The target is a TusA-related sulfurtransferase from Ferrimonas.

Target sequence: MGPAIQTVDLRQERCPLAFVKAKLAIRDRDPGQALAILISDPGTRRDVPRWLQKVGIEYELTQQDDKHWVVILYAQ

Starting nanobody binder, numbered sequentially: EVQLVESGGGVVQPGGSLRLSCVASRITYPLLLMAWYRQTPGNQRDWLATITRLGRTSYADSVKGRFTVSRDNAKNTVYLQMNSLRPEDTALYYCRDAVEDYWGQGTLVTVSS

Co-folded model of the target and the binder:
Amino acid sequence: MGPAIQTVDLRQERCPLAFVKAKLAIRDRDPGQALAILISDPGTRRDVPRWLQKVGIEYELTQQDDKHWVVILYAQ
Amino acid sequence: EVQLVESGGGVVQPGGSLRLSCVASRITYPLLLMAWYRQTPGNQRDWLATITRLGRTSYADSVKGRFTVSRDNAKNTVYLQMNSLRPEDTALYYCRDAVEDYWGQGTLVTVSS
Repeated sequence: MGPAIQTVDLRQERCPLAFVKAKLAIRDRDPGQALAILISDPGTRRDVPRWLQKVGIEYELTQQDDKHWVVILYAQ
Repeated sequence: EVQLVESGGGVVQPGGSLRLSCVASRITYPLLLMAWYRQTPGNQRDWLATITRLGRTSYADSVKGRFTVSRDNAKNTVYLQMNSLRPEDTALYYCRDAVEDYWGQGTLVTVSS
């Protein structure tokens, strides 16, 4: 079995593409694996959690450093 | 760059327990998503357990109920408590930082009569 964790690095992406890529990664994820999305875009950092709350997907948002954040979705 | 060092491996009888530690050094950011894997010769590394910074955990079916992952953020350390060990748990055990994809060198666990 492959790794139980997927990592998608969007730290080099900017709005609006960063947000689109984050939503696609969430839509296309393997539900048996945790997903980590790395984000630098301030708009995406704000909008991905808002969207996840609206659609009822559990997540964890943590700041990696001054300019980077990680959104974690749990394995189902 | 982050350095992960596992310890606590050794030889134990079936039914025994071991506690593995993974200490992270050279950290420039907090440990956000940490995991344990194990590997037997000739096979791929098998995922065992995951822990997030907020303490949410998940486990592979093969170890659920027997292994517990935990963390001490003040010490930059992740633990794997292994109970009810079986000969099939004999393997090299690895700690992984899944966000940046760093791996430790592994610690050997041998379960034998």

All structures and effects on binding described here were computed, and none was measured.

## Mutant 1: positions 53, 54 and 57

Changing R to Y at position 53, L to R at 54 and T to A at 57, all in the binder's CDR2, was likely a wash. Position 53 still only grazed target E60 and T62, and 57 stayed out of steady contact. R54 packed against E60 as leucine had and kept the backbone hydrogen bond to it, although binder V99 lost target V70. The starting design remained the reference, the best design so far.

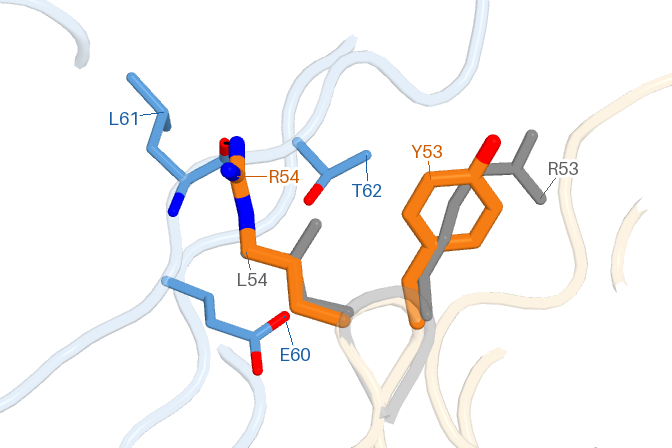
L to R at 54 and R to Y at 53 near target E60, L61 and T62, with old side chains gray, new ones orange and target residues blue. These views use one predicted model apiece and draw its polar contacts as dashes; the discussion ignores those that don't recur across predictions.

## Mutant 2: positions 33, 53 and 54

L to K at position 33 in CDR1, with R to K at 53 and L to F at 54, was predicted to strongly disfavor binding. No reliable binding arrangement emerged, and the mutant was dropped. Binder L33 had rested against target I72, so placing a charge on that hydrophobic surface may have been costly, but the mutations were not tested separately.

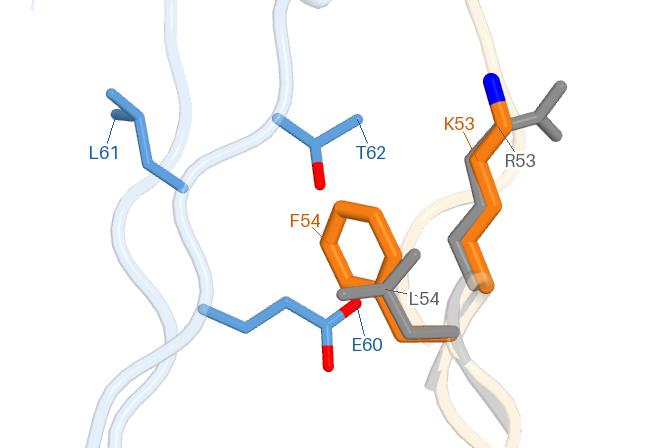
L to F at 54 and R to K at 53, overlaid on the reference pose near target E60, L61 and T62.

## Mutant 3: position 100

With E to R at position 100 in CDR3, interaction with the target was predicted to be favored. Glutamate had formed a salt bridge with target R11 and a hydrogen bond to Q64, whereas arginine merely brushed Q64. Binder A98 also lost its backbone hydrogen bond to target T7. In exchange, binder Y29 packed against target D65 and hydrogen-bonded to D66, which may have outweighed the losses. This mutant became the reference.

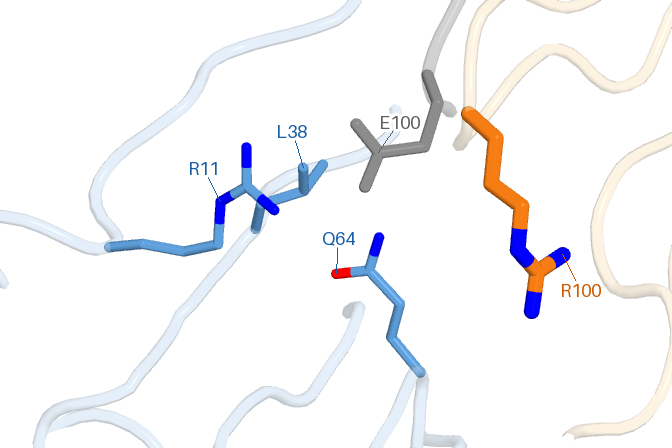
E to R at 100, with target R11, L38 and Q64.

## Mutant 4: position 100

The mutant with R to G at position 100 was expected to bind far more weakly. Glycine made no steady contact and the binder shifted, with Y29 losing its hydrogen bonds to target D66 and T50 leaving target I5. Since arginine had hardly touched the target, glycine's flexibility may have unsettled CDR3. R100 was retained.

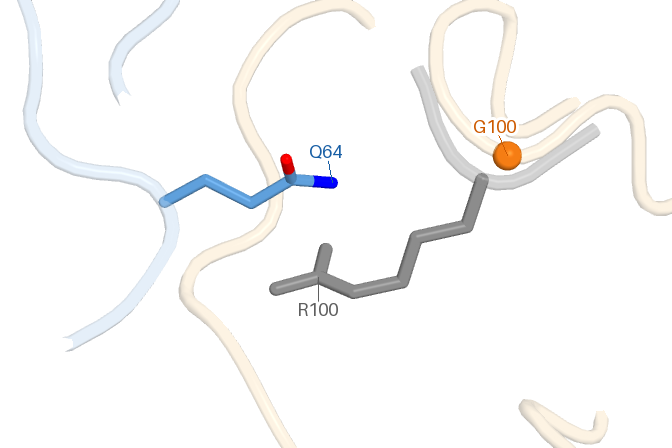
R to G at 100, with target Q64.

## Mutant 5: position 32

L to I at position 32 in CDR1 was likely an improvement. Both side chains lay against target T62 and Q64, so the contacts did not explain the gain. Isoleucine branches closer to the backbone and may have held a better shape for this strand surface. The reference now carried I32 and R100.

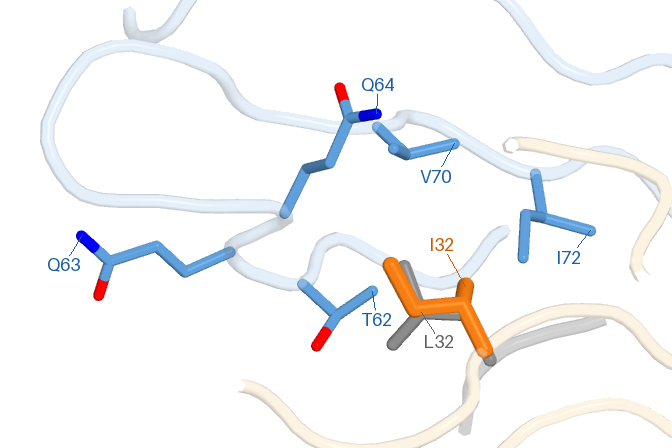
L to I at 32, with target T62, Q63, Q64, V70 and I72.

## Mutant 6: positions 50, 54 and 98

T to S at position 50 and L to Y at 54 in CDR2, with A to I at 98 in CDR3, were predicted to disfavor binding. Serine, lacking threonine's methyl group, retained only a light touch on target I5, while I98 packed there as alanine had. Y54 still leaned on target E60 but lost the backbone hydrogen bond. Either loss could have mattered, and none of the mutations was kept.

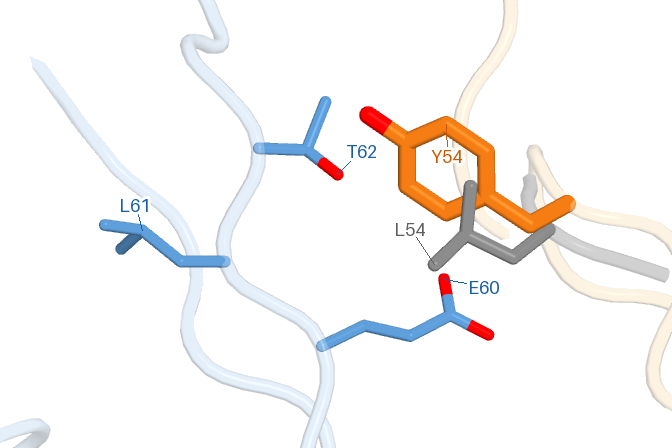
L to Y at 54, with target E60, L61 and T62.

## Mutant 7: position 99

With V to I at position 99 in CDR3, the modelled interaction was essentially unaffected. Isoleucine kept valine's contacts with target Q64 and V70 and also reached L38. This largely hydrophobic patch apparently had room for a little more carbon without rewarding it, so V99 stayed.

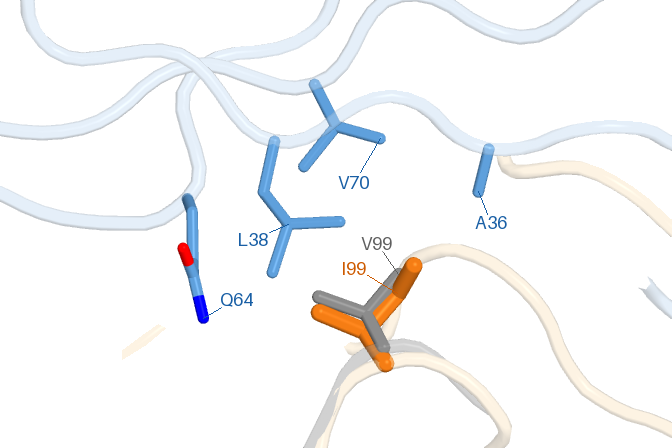
V to I at 99, with target A36, L38, Q64 and V70.

## Mutant 8: positions 32, 35 and 54

Combining I to L at position 32 and A to L at 35 in CDR1 with L to T at 54 gave far weaker predicted binding. The complex could not be modelled with confidence, and the reference stood. Earlier designs had docked with L32, so that reversion alone seemed an insufficient cause. Leucine may have crowded position 35, where alanine had just reached target I5, or threonine may have disturbed the fit against E60.

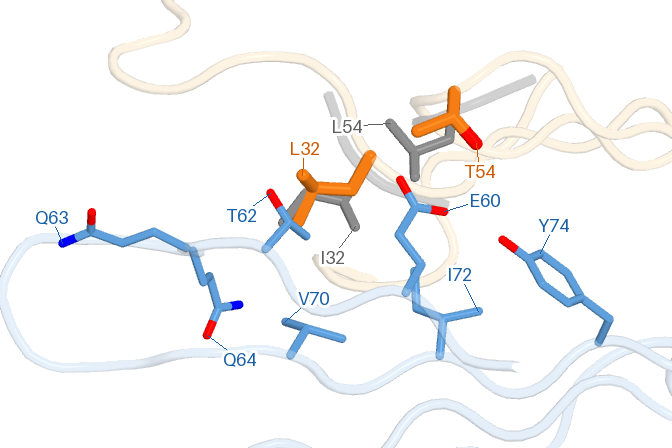
I to L at 32 and L to T at 54, with target residues including E60, T62, Q64 and I72.

## Mutant 9: position 30

P to I at position 30 in CDR1 was likely neutral. Proline had made no steady contact, and isoleucine only skimmed target Q63 and Q64. Neighboring binder Y29 lost its packing against target Q64 and D65 and its hydrogen bond to the D66 backbone, suggesting that these were dispensable. The reference kept P30.

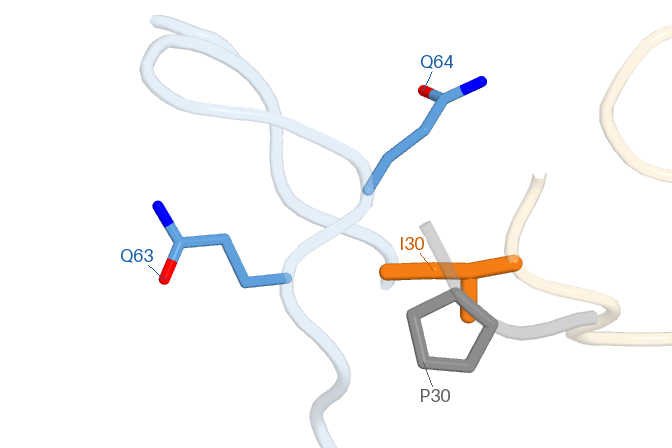
P to I at 30, with target Q63 and Q64.

## Mutant 10: position 52

T to E at position 52 in CDR2 was computed to disfavor binding sharply. Threonine had hydrogen-bonded to target E60 and nestled against E60 and Y74, but glutamate kept only Y74. Binder L54 also lost its hold on E60, and binder R56 left Y74. Replacing a hydroxyl with a negative charge beside E60 probably caused repulsion, and a new salt bridge from binder R53 to E60 did not compensate. T52 was retained.

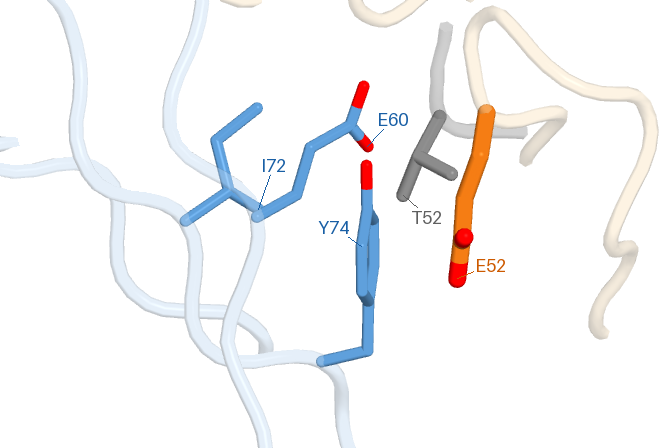
T to E at 52, with target E60, I72 and Y74.

## Mutant 11: position 52

With T to W at position 52, the predicted interaction was heavily disfavored. Tryptophan spread across target A34, E60, I72, Y74 and A75 and hydrogen-bonded to the L73 backbone, but gave up the hydrogen bond to E60. Broader contact seemed a poor substitute for a small, well-placed hydroxyl, and the reference was unchanged.

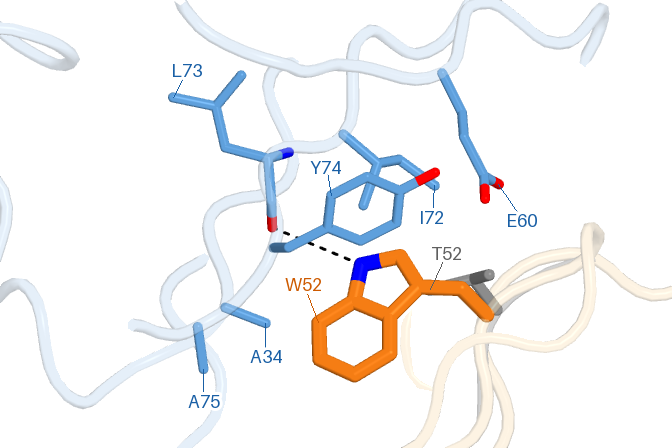
T to W at 52, with target A34, E60, I72, L73, Y74 and A75.

## Mutant 12: position 32

The mutant with I to M at position 32 was expected to bind more weakly. Methionine kept target T62 and Q64 and added V70, so lost contacts were not the explanation. As with leucine, its greater flexibility may have suited the site less well than isoleucine's compact shape. I32 stayed.

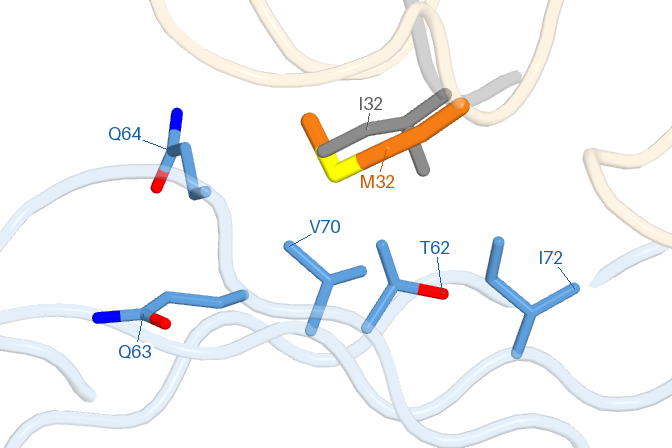
I to M at 32, with target T62, Q63, Q64, V70 and I72.

## Mutant 13: position 52

T to H at position 52 was likely a setback. Histidine packed against target Y74 but not E60, and the hydrogen bonds to E60 from both position 52 and the binder's L54 backbone disappeared. New hydrogen bonds from binder R53 to target T62 and binder R100 to the Q64 backbone did not make up the difference. Every replacement had broken threonine's bond to E60, a plausible shared cause, and T52 remained.

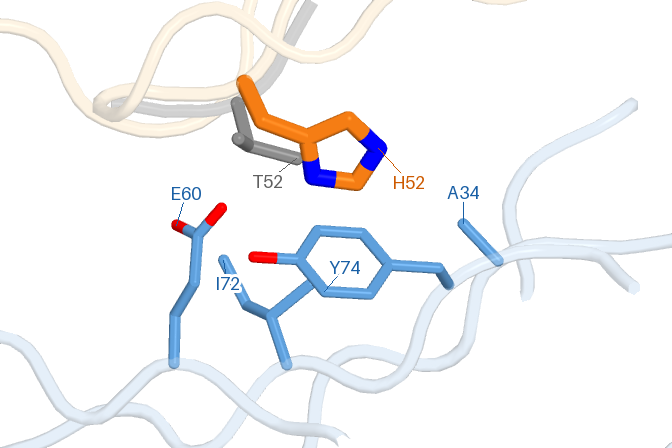
T to H at 52, with target A34, E60, I72 and Y74.

## Mutant 14: positions 30, 54 and 100

Together, P to I at position 30, L to R at 54 and R to E at 100 were predicted to favor binding. E100 regained its salt bridge with target R11 and hydrogen bond to Q64. Binder A98 recovered its backbone bond to target T7, and binder T52 reached target I72, while Y29 lost contacts around target Q64 to D66. R54 held E60 as leucine had, and I30 grazed Q64.

No single mutation could be credited. Glutamate had fared worse than arginine in mutant 3, so its value appeared to depend on the surrounding sequence. All three mutations entered the reference.

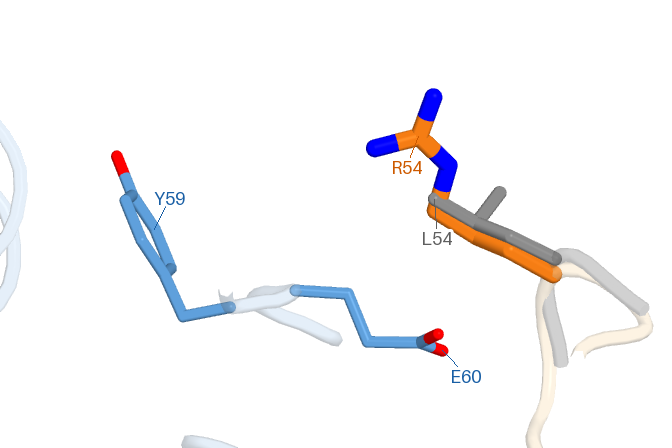
L to R at 54, with target Y59 and E60.

## Mutant 15: positions 30, 32 and 56

With I to Y at position 30, I to R at 32 and R to M at 56 in CDR2, interaction was predicted to be severely disfavored. No dependable pose was found. Arginine put a long, charged side chain where I32 had fitted against target T62 and Q64, and methionine could not reproduce the salt bridge from binder R56 to target E58. Their individual costs were unresolved, and the mutant was discarded.

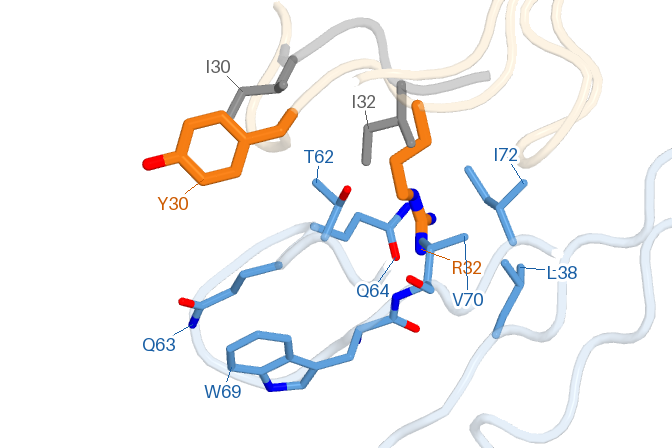
I to R at 32 and I to Y at 30, overlaid on the reference pose near target residues including T62, Q63, Q64 and V70.

## Mutant 16: position 99

The mutant with V to Y at position 99 was predicted to bind much more weakly. Tyrosine kept target L38 and V70 and added Q64, which binder Y29 and I30 also engaged. However, binder E100 lost its hydrogen bond to Q64, and binder T52 slipped off target I72. A site that had accepted isoleucine was probably too tight for an aromatic ring, and V99 was kept.

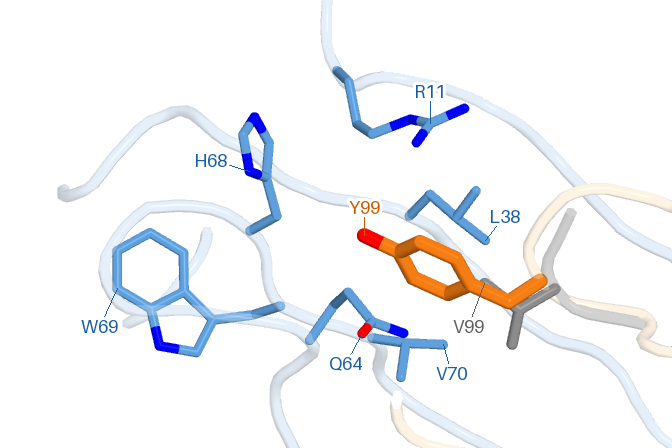
V to Y at 99, with target residues including R11, L38, Q64 and V70.

## What the predictions favored

The best design was mutant 14, which differed from the start by P to I at 30, L to I at 32 and L to R at 54. It had a confidently modelled interface and far better predicted binding than the starting design.

Final sequence: EVQLVESGGGVVQPGGSLRLSCVASRITYILILMAWYRQTPGNQRDWLATITRRGRTSYADSVKGRFTVSRDNAKNTVYLQMNSLRPEDTALYYCRDAVEDYWGQGTLVTVSS

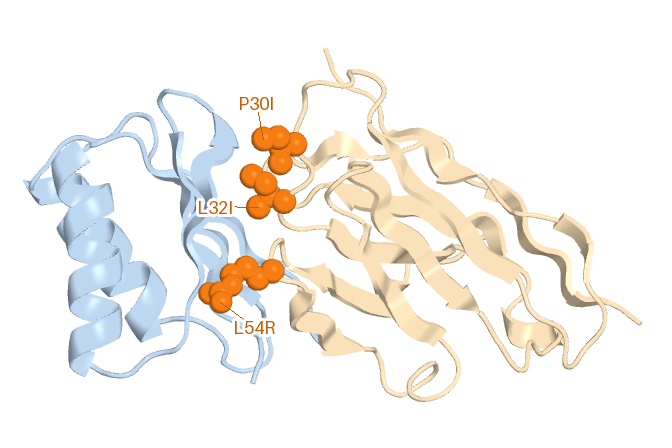
The whole final complex, with the target pale blue, the binder pale orange and side chains differing from the start as orange spheres.

The predictions favored modest, mostly aliphatic binder side chains across the target's strands: I32 against T62 and Q64, L33 against I5 and I72, T50 and A98 against I5, and valine or isoleucine at 99 against L38 and V70.

Polar contacts completed the interface. Target E60 was best met by threonine at binder position 52, supported by backbone hydrogen bonds from 53 and 54, the latter accepting leucine or arginine. Binder R56 paired with target E58, and binder E100 with target R11 and Q64, although arginine at 100 also served in an earlier background.

The predictions argued against acidic or bulky residues at 52, methionine at 32, tyrosine at 99 and glycine at 100. Positive charges at 32 or 33 were suspect, though tested only in combinations. Extra contact area alone was rarely rewarded.